Point mutations in a minibinder against a Helicobacter periplasmic protein

The target is a periplasmic protein from Helicobacter, possibly a single domain of it.

Target sequence: MKTQFFLCVFVASVALYADHFGRFLENIYDELQMLNLSKEQEVALKGIIKNHHKFLRQWYSDSLANSEKMMKNFADSTLKNNTPEIARDKSLAIDKIDAEHRFMMSVYEILDANQRRIFSAKIKAKNKENKKLNKDRGFVKYRE

Starting binder sequence: KVNLKAARADIREFESIAFAESQGGDPEELKRRALRVLDMEEENDDVDASEIRQALDDLDPSDGSEVVRILGM

Every structure and effect reported here comes from computational prediction of the complex, and none is measured.

1. V68L lengthens a valine in binder helix 4 that rests against target S61 and L64. Think of V68L as a predicted downgrade to binding; the starting design stays. The variant cannot be placed reliably on the target, so no contacts explain the loss.

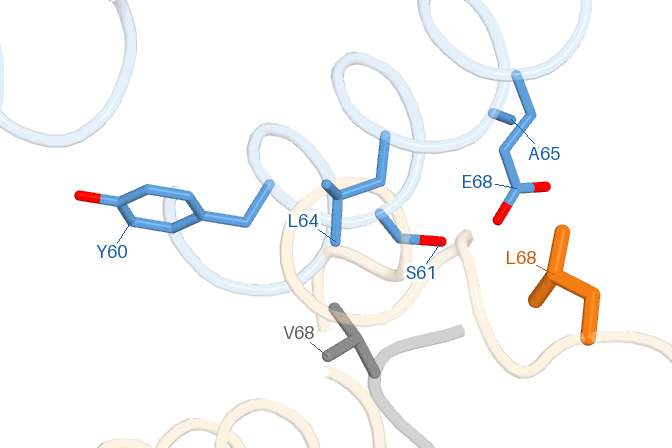
V68L laid onto the earlier design's pose, with the old side chain gray, the new one orange and target Y60, S61, L64, A65 and E68 blue. Here and below, any dashes link polar atoms that lie close in one sampled model; a bond that most other predictions lack is treated as absent in the text.

2. I11E puts a carboxylate in binder helix 1, where isoleucine touches target H53 and L56. What I11E does to predicted binding is strengthen it greatly, and this variant becomes the best design so far. The glutamate keeps both contacts, adds target Y29 and hydrogen-bonds to Y29 and H53. Satisfying these polar ring groups, which isoleucine cannot do, probably outweighs a lost salt bridge between binder D10 and target R57.

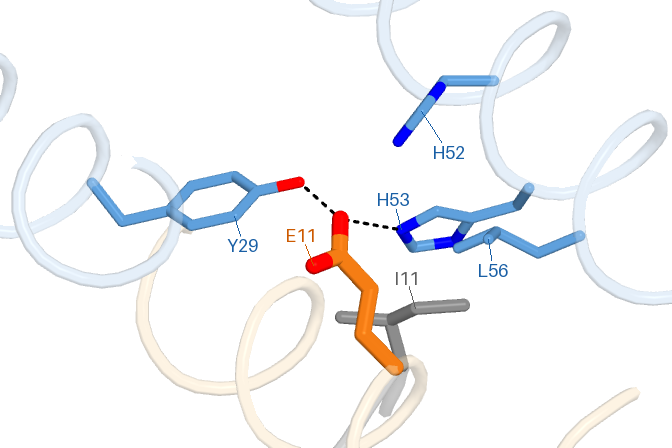
I11E with target Y29, H52, H53 and L56.

3. G72S adds a small side chain in binder helix 4, where glycine only grazes target R57, Q58 and S61. When G72S is introduced into the best design so far, modelled binding is essentially unchanged, and glycine stays. The serine meets target R57, while gains and losses elsewhere appear to cancel.

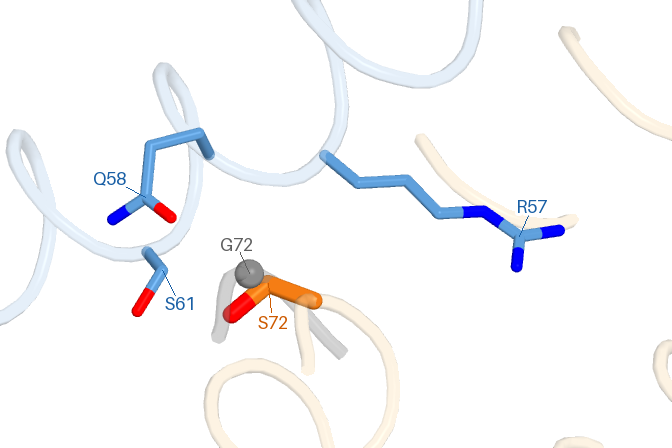
G72S with target R57, Q58 and S61.

4. A18L enlarges an alanine in binder helix 1 that lies against target Y60. In the A18L variant, predicted recognition of the target is far poorer than in the best design so far, and the mutation is dropped. Leucine reaches target V11 as well as Y60, but binder V68 loses touch with Y60, suggesting that the bulk disturbs the surrounding fit.

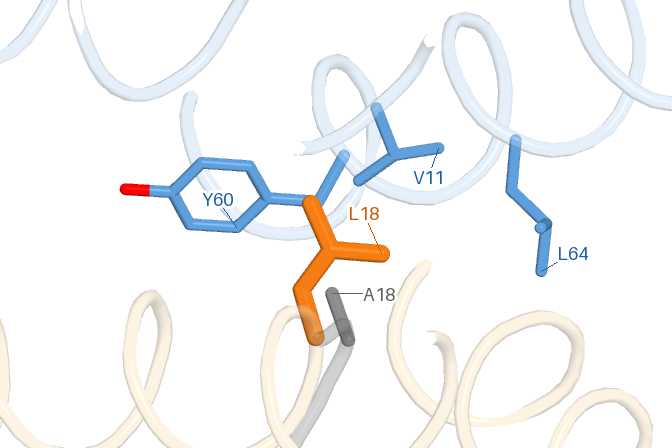
A18L with target V11, Y60 and L64.

5. E11R reverses the charge of the binder residue that hydrogen-bonds to target Y29 and H53. Computed binding under E11R is severely impaired, so glutamate stays. Arginine finds a salt bridge with target E100 and a hydrogen bond to the backbone of target G22, but these apparently cannot replace the original hydrogen bonds. Binder E15 also comes close to the like-charged target E26.

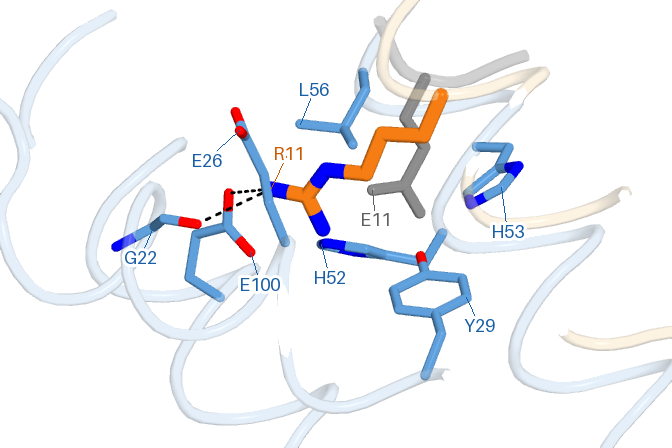
E11R with target G22, E26, Y29, H53, L56 and E100.

6. F14S removes an aromatic ring in binder helix 1 that contacts target H53, R57 and Y60. The prediction for F14S: a far worse binder, not carried forward. No dependable arrangement of the complex emerges; serine may be too short to reach across this surface.

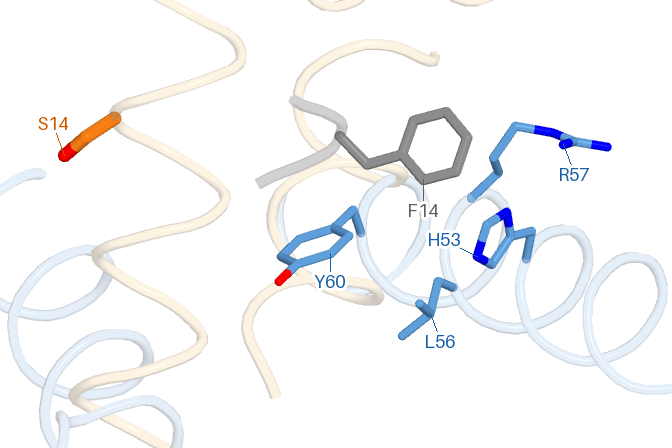
F14S laid onto the earlier design's pose, with target H53, L56, R57 and Y60.

7. A18V places a branched side chain where the binder's alanine meets target Y60. Think of A18V as an expected downgrade to binding, so alanine remains. Valine still touches Y60, but binder F14 and E41 lose their contacts with target H53. As with leucine, extra volume here seems to unsettle other parts of the interface.

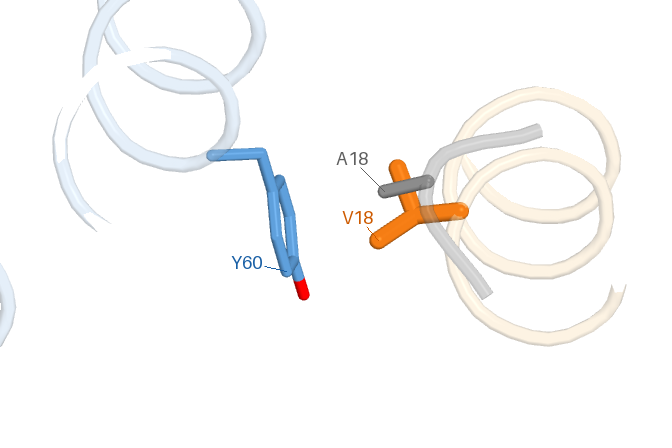
A18V with target Y60.

8. G72Q puts a long polar side chain at the binder glycine that skims target R57, Q58 and S61. What G72Q does to modelled binding is weaken it sharply, and it is set aside. The variant's placement is uncertain, but since serine is tolerated, glutamine may simply be too large.

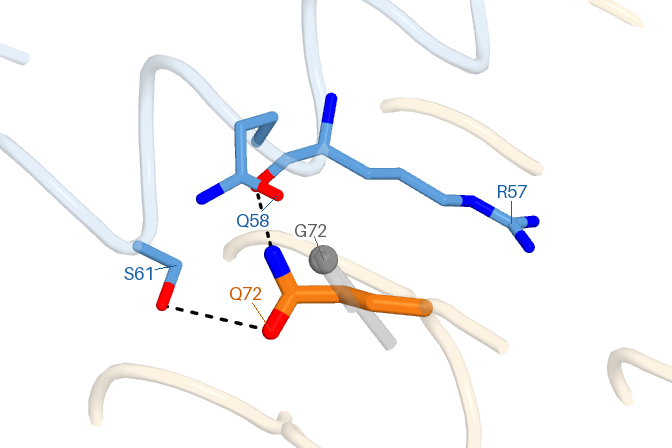
G72Q with target R57, Q58 and S61.

9. M73R changes the binder's terminal loop residue, which only brushes target Q58. When M73R is introduced, predicted binding stays about the same, and methionine is kept. Arginine is just as marginal against Q58, consistent with a position at the edge of the interface.

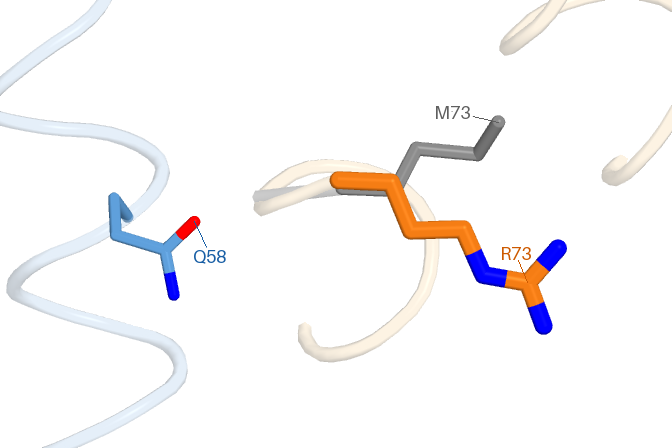
M73R with target Q58.

10. E11W swaps the binder glutamate bonded to target Y29 and H53 for a bulky aromatic residue. In the E11W variant, computed recognition is far poorer than in the best design so far, which stands. Tryptophan contacts only target L56, and binder L4 and A7 lose contact with target L32 and I49, respectively. The site appears to reward hydrogen-bond acceptors over hydrophobic bulk.

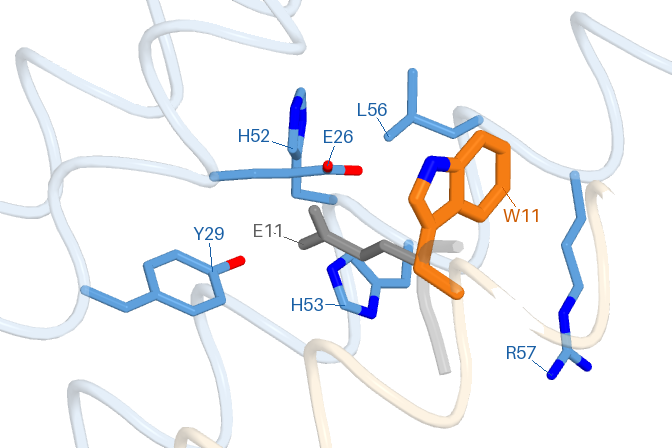
E11W with target E26, Y29, H52, H53, L56 and R57.

11. D10I replaces an aspartate in binder helix 1 that scarcely reaches target H53. Predicted binding under D10I is improved, making this the best design so far. Isoleucine settles against H53, plausibly giving the ring a nonpolar surface in place of a charge that no longer pairs with target R57. Binder D46 also gains a salt bridge with target K46, and D45 takes over from binder E41 in hydrogen-bonding to target H53.

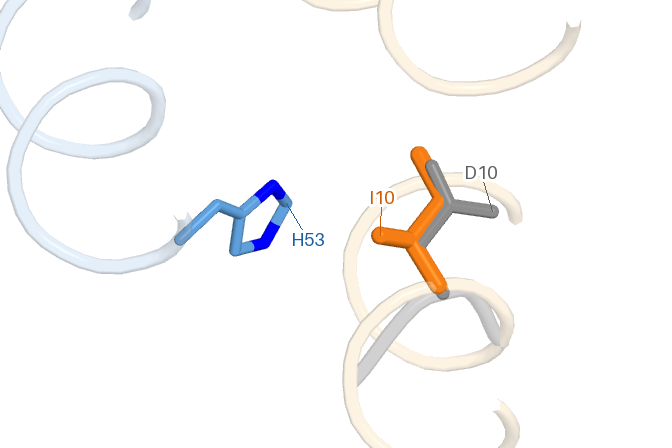
D10I with target H53.

12. V68L, now on the binder carrying I11E and D10I, again replaces the valine against target S61 and L64. The prediction for V68L: no real change in binding, so valine stays. Leucine keeps both contacts and adds target Y60. The contrast with variant 1 suggests that a mutation's cost depends on how well the rest of the interface is anchored.

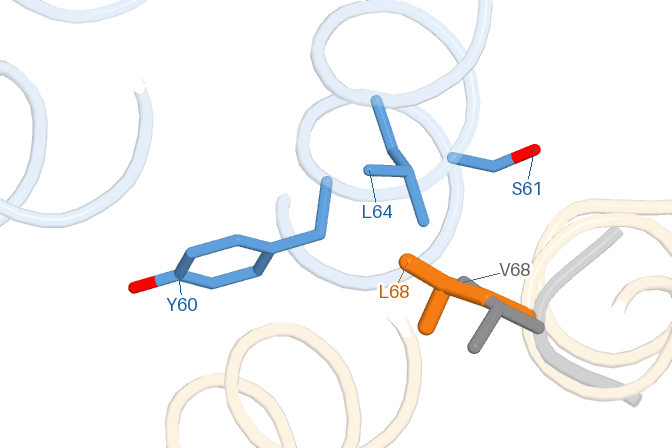
V68L with target Y60, S61 and L64.

13. R69M removes a charge from binder helix 4, where arginine makes only glancing contact with target S61. Think of R69M as neutral for modelled binding; it is not retained. Methionine lies against target L64 and A65, a gain perhaps offset as binder D63 approaches the like-charged target E68.

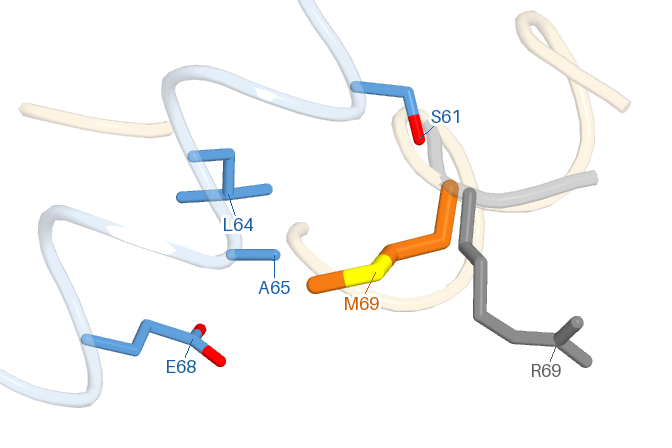
R69M with target S61, L64, A65 and E68.

14. V47Q puts a polar residue in place of a binder loop valine that touches target K50. What V47Q does to expected binding is leave it much as it is, and valine stays. Glutamine finds no lasting partner, and binder D46 loses its salt bridge with target K46, so these loop contacts seem dispensable.

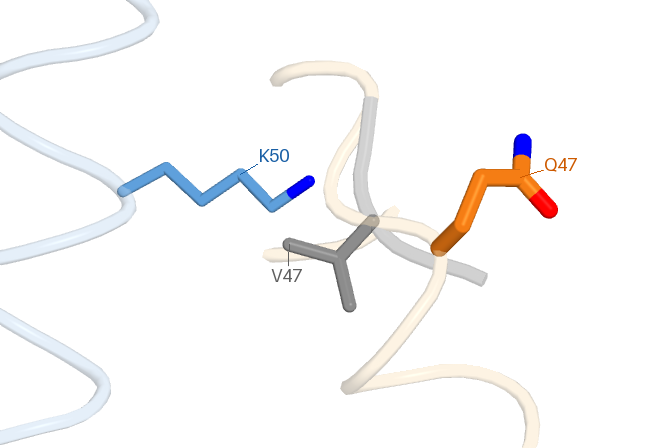
V47Q with target K50.

15. V68E brings a charge to the binder position against target S61 and L64. When V68E is introduced, computed binding is essentially unchanged, and the mutation is not kept. Glutamate touches target Y60, S61 and L64 and forms backbone-mediated hydrogen bonds with S61. The cost of partly shielding its charge from water may cancel these gains.

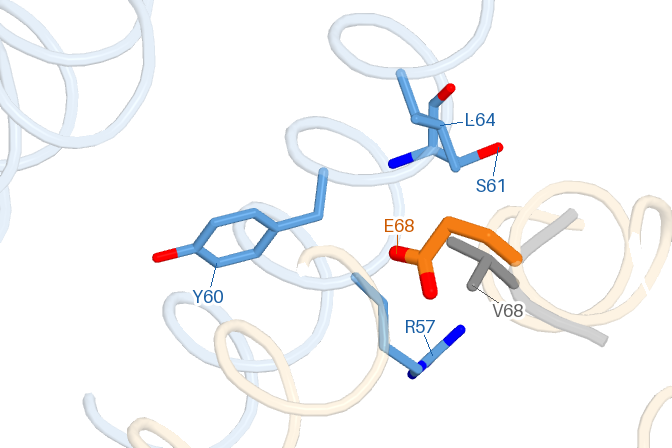
V68E with target R57, Y60, S61 and L64.

16. D45F puts an aromatic ring in binder helix 2, where aspartate touches target K50 and hydrogen-bonds to target H53. In the D45F variant, predicted recognition is improved, and it becomes the best design so far. Phenylalanine lies across target K46, I49 and H53. Covering the lysine's aliphatic stem, the isoleucine and the histidine ring is probably worth more than the lost hydrogen bond.

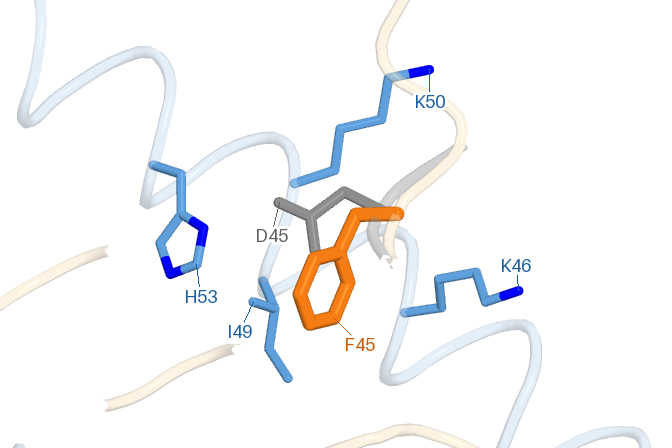
D45F with target K46, I49, K50 and H53.

17. F14E substitutes glutamate for the binder ring that now spans target H53, L56, R57 and Y60. Modelled binding under F14E is roughly preserved, and phenylalanine is kept. Glutamate contacts only R57, while binder E41 regains its hydrogen bond to target H53. Greater reach than serine and a charge complementary to R57 may compensate, though no salt bridge appears; D10I and D45F may also make the ring less necessary.

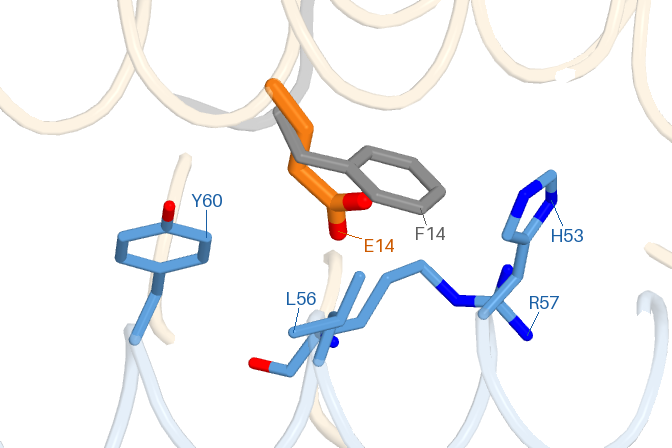
F14E with target H53, L56, R57 and Y60.

The best design overall is variant 16, which carries I11E, D10I and D45F. It is predicted to bind far better than the starting design, with a confidently modelled interface.

Final binder sequence: KVNLKAARAIEREFESIAFAESQGGDPEELKRRALRVLDMEEENFDVDASEIRQALDDLDPSDGSEVVRILGM

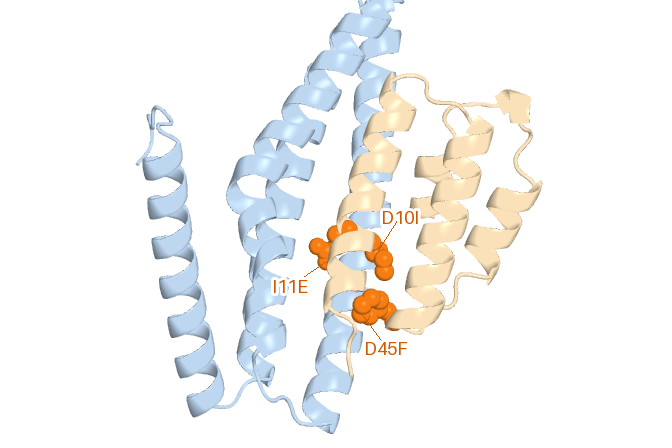
The whole final complex, with the target pale blue, the binder pale orange and the side chains that differ from the start as orange spheres.

The predictions favor an interface carried by binder helix 1 and centered on target Y29 and H53. The strongest preference is for glutamate at binder position 11, hydrogen-bonded to both. Nonpolar side chains support it: isoleucine at 10 against target H53, and phenylalanine at 45 over target K46, I49 and H53. Binder R8, R12 and E41 form salt bridges with target D30, E26 and R57, respectively, although no variant tests them. At binder position 14, phenylalanine gives broad contact, and glutamate serves about equally well in the final background.

The predictions disfavor isoleucine, arginine or tryptophan at binder position 11, serine at 14, and anything as large as valine at 18, where alanine fits against target Y60. They also favor keeping binder position 72 small, as glycine or serine. With the central contacts in place, the mutations tried at binder positions 47, 68, 69 and 73 make little predicted difference, even when they add contacts.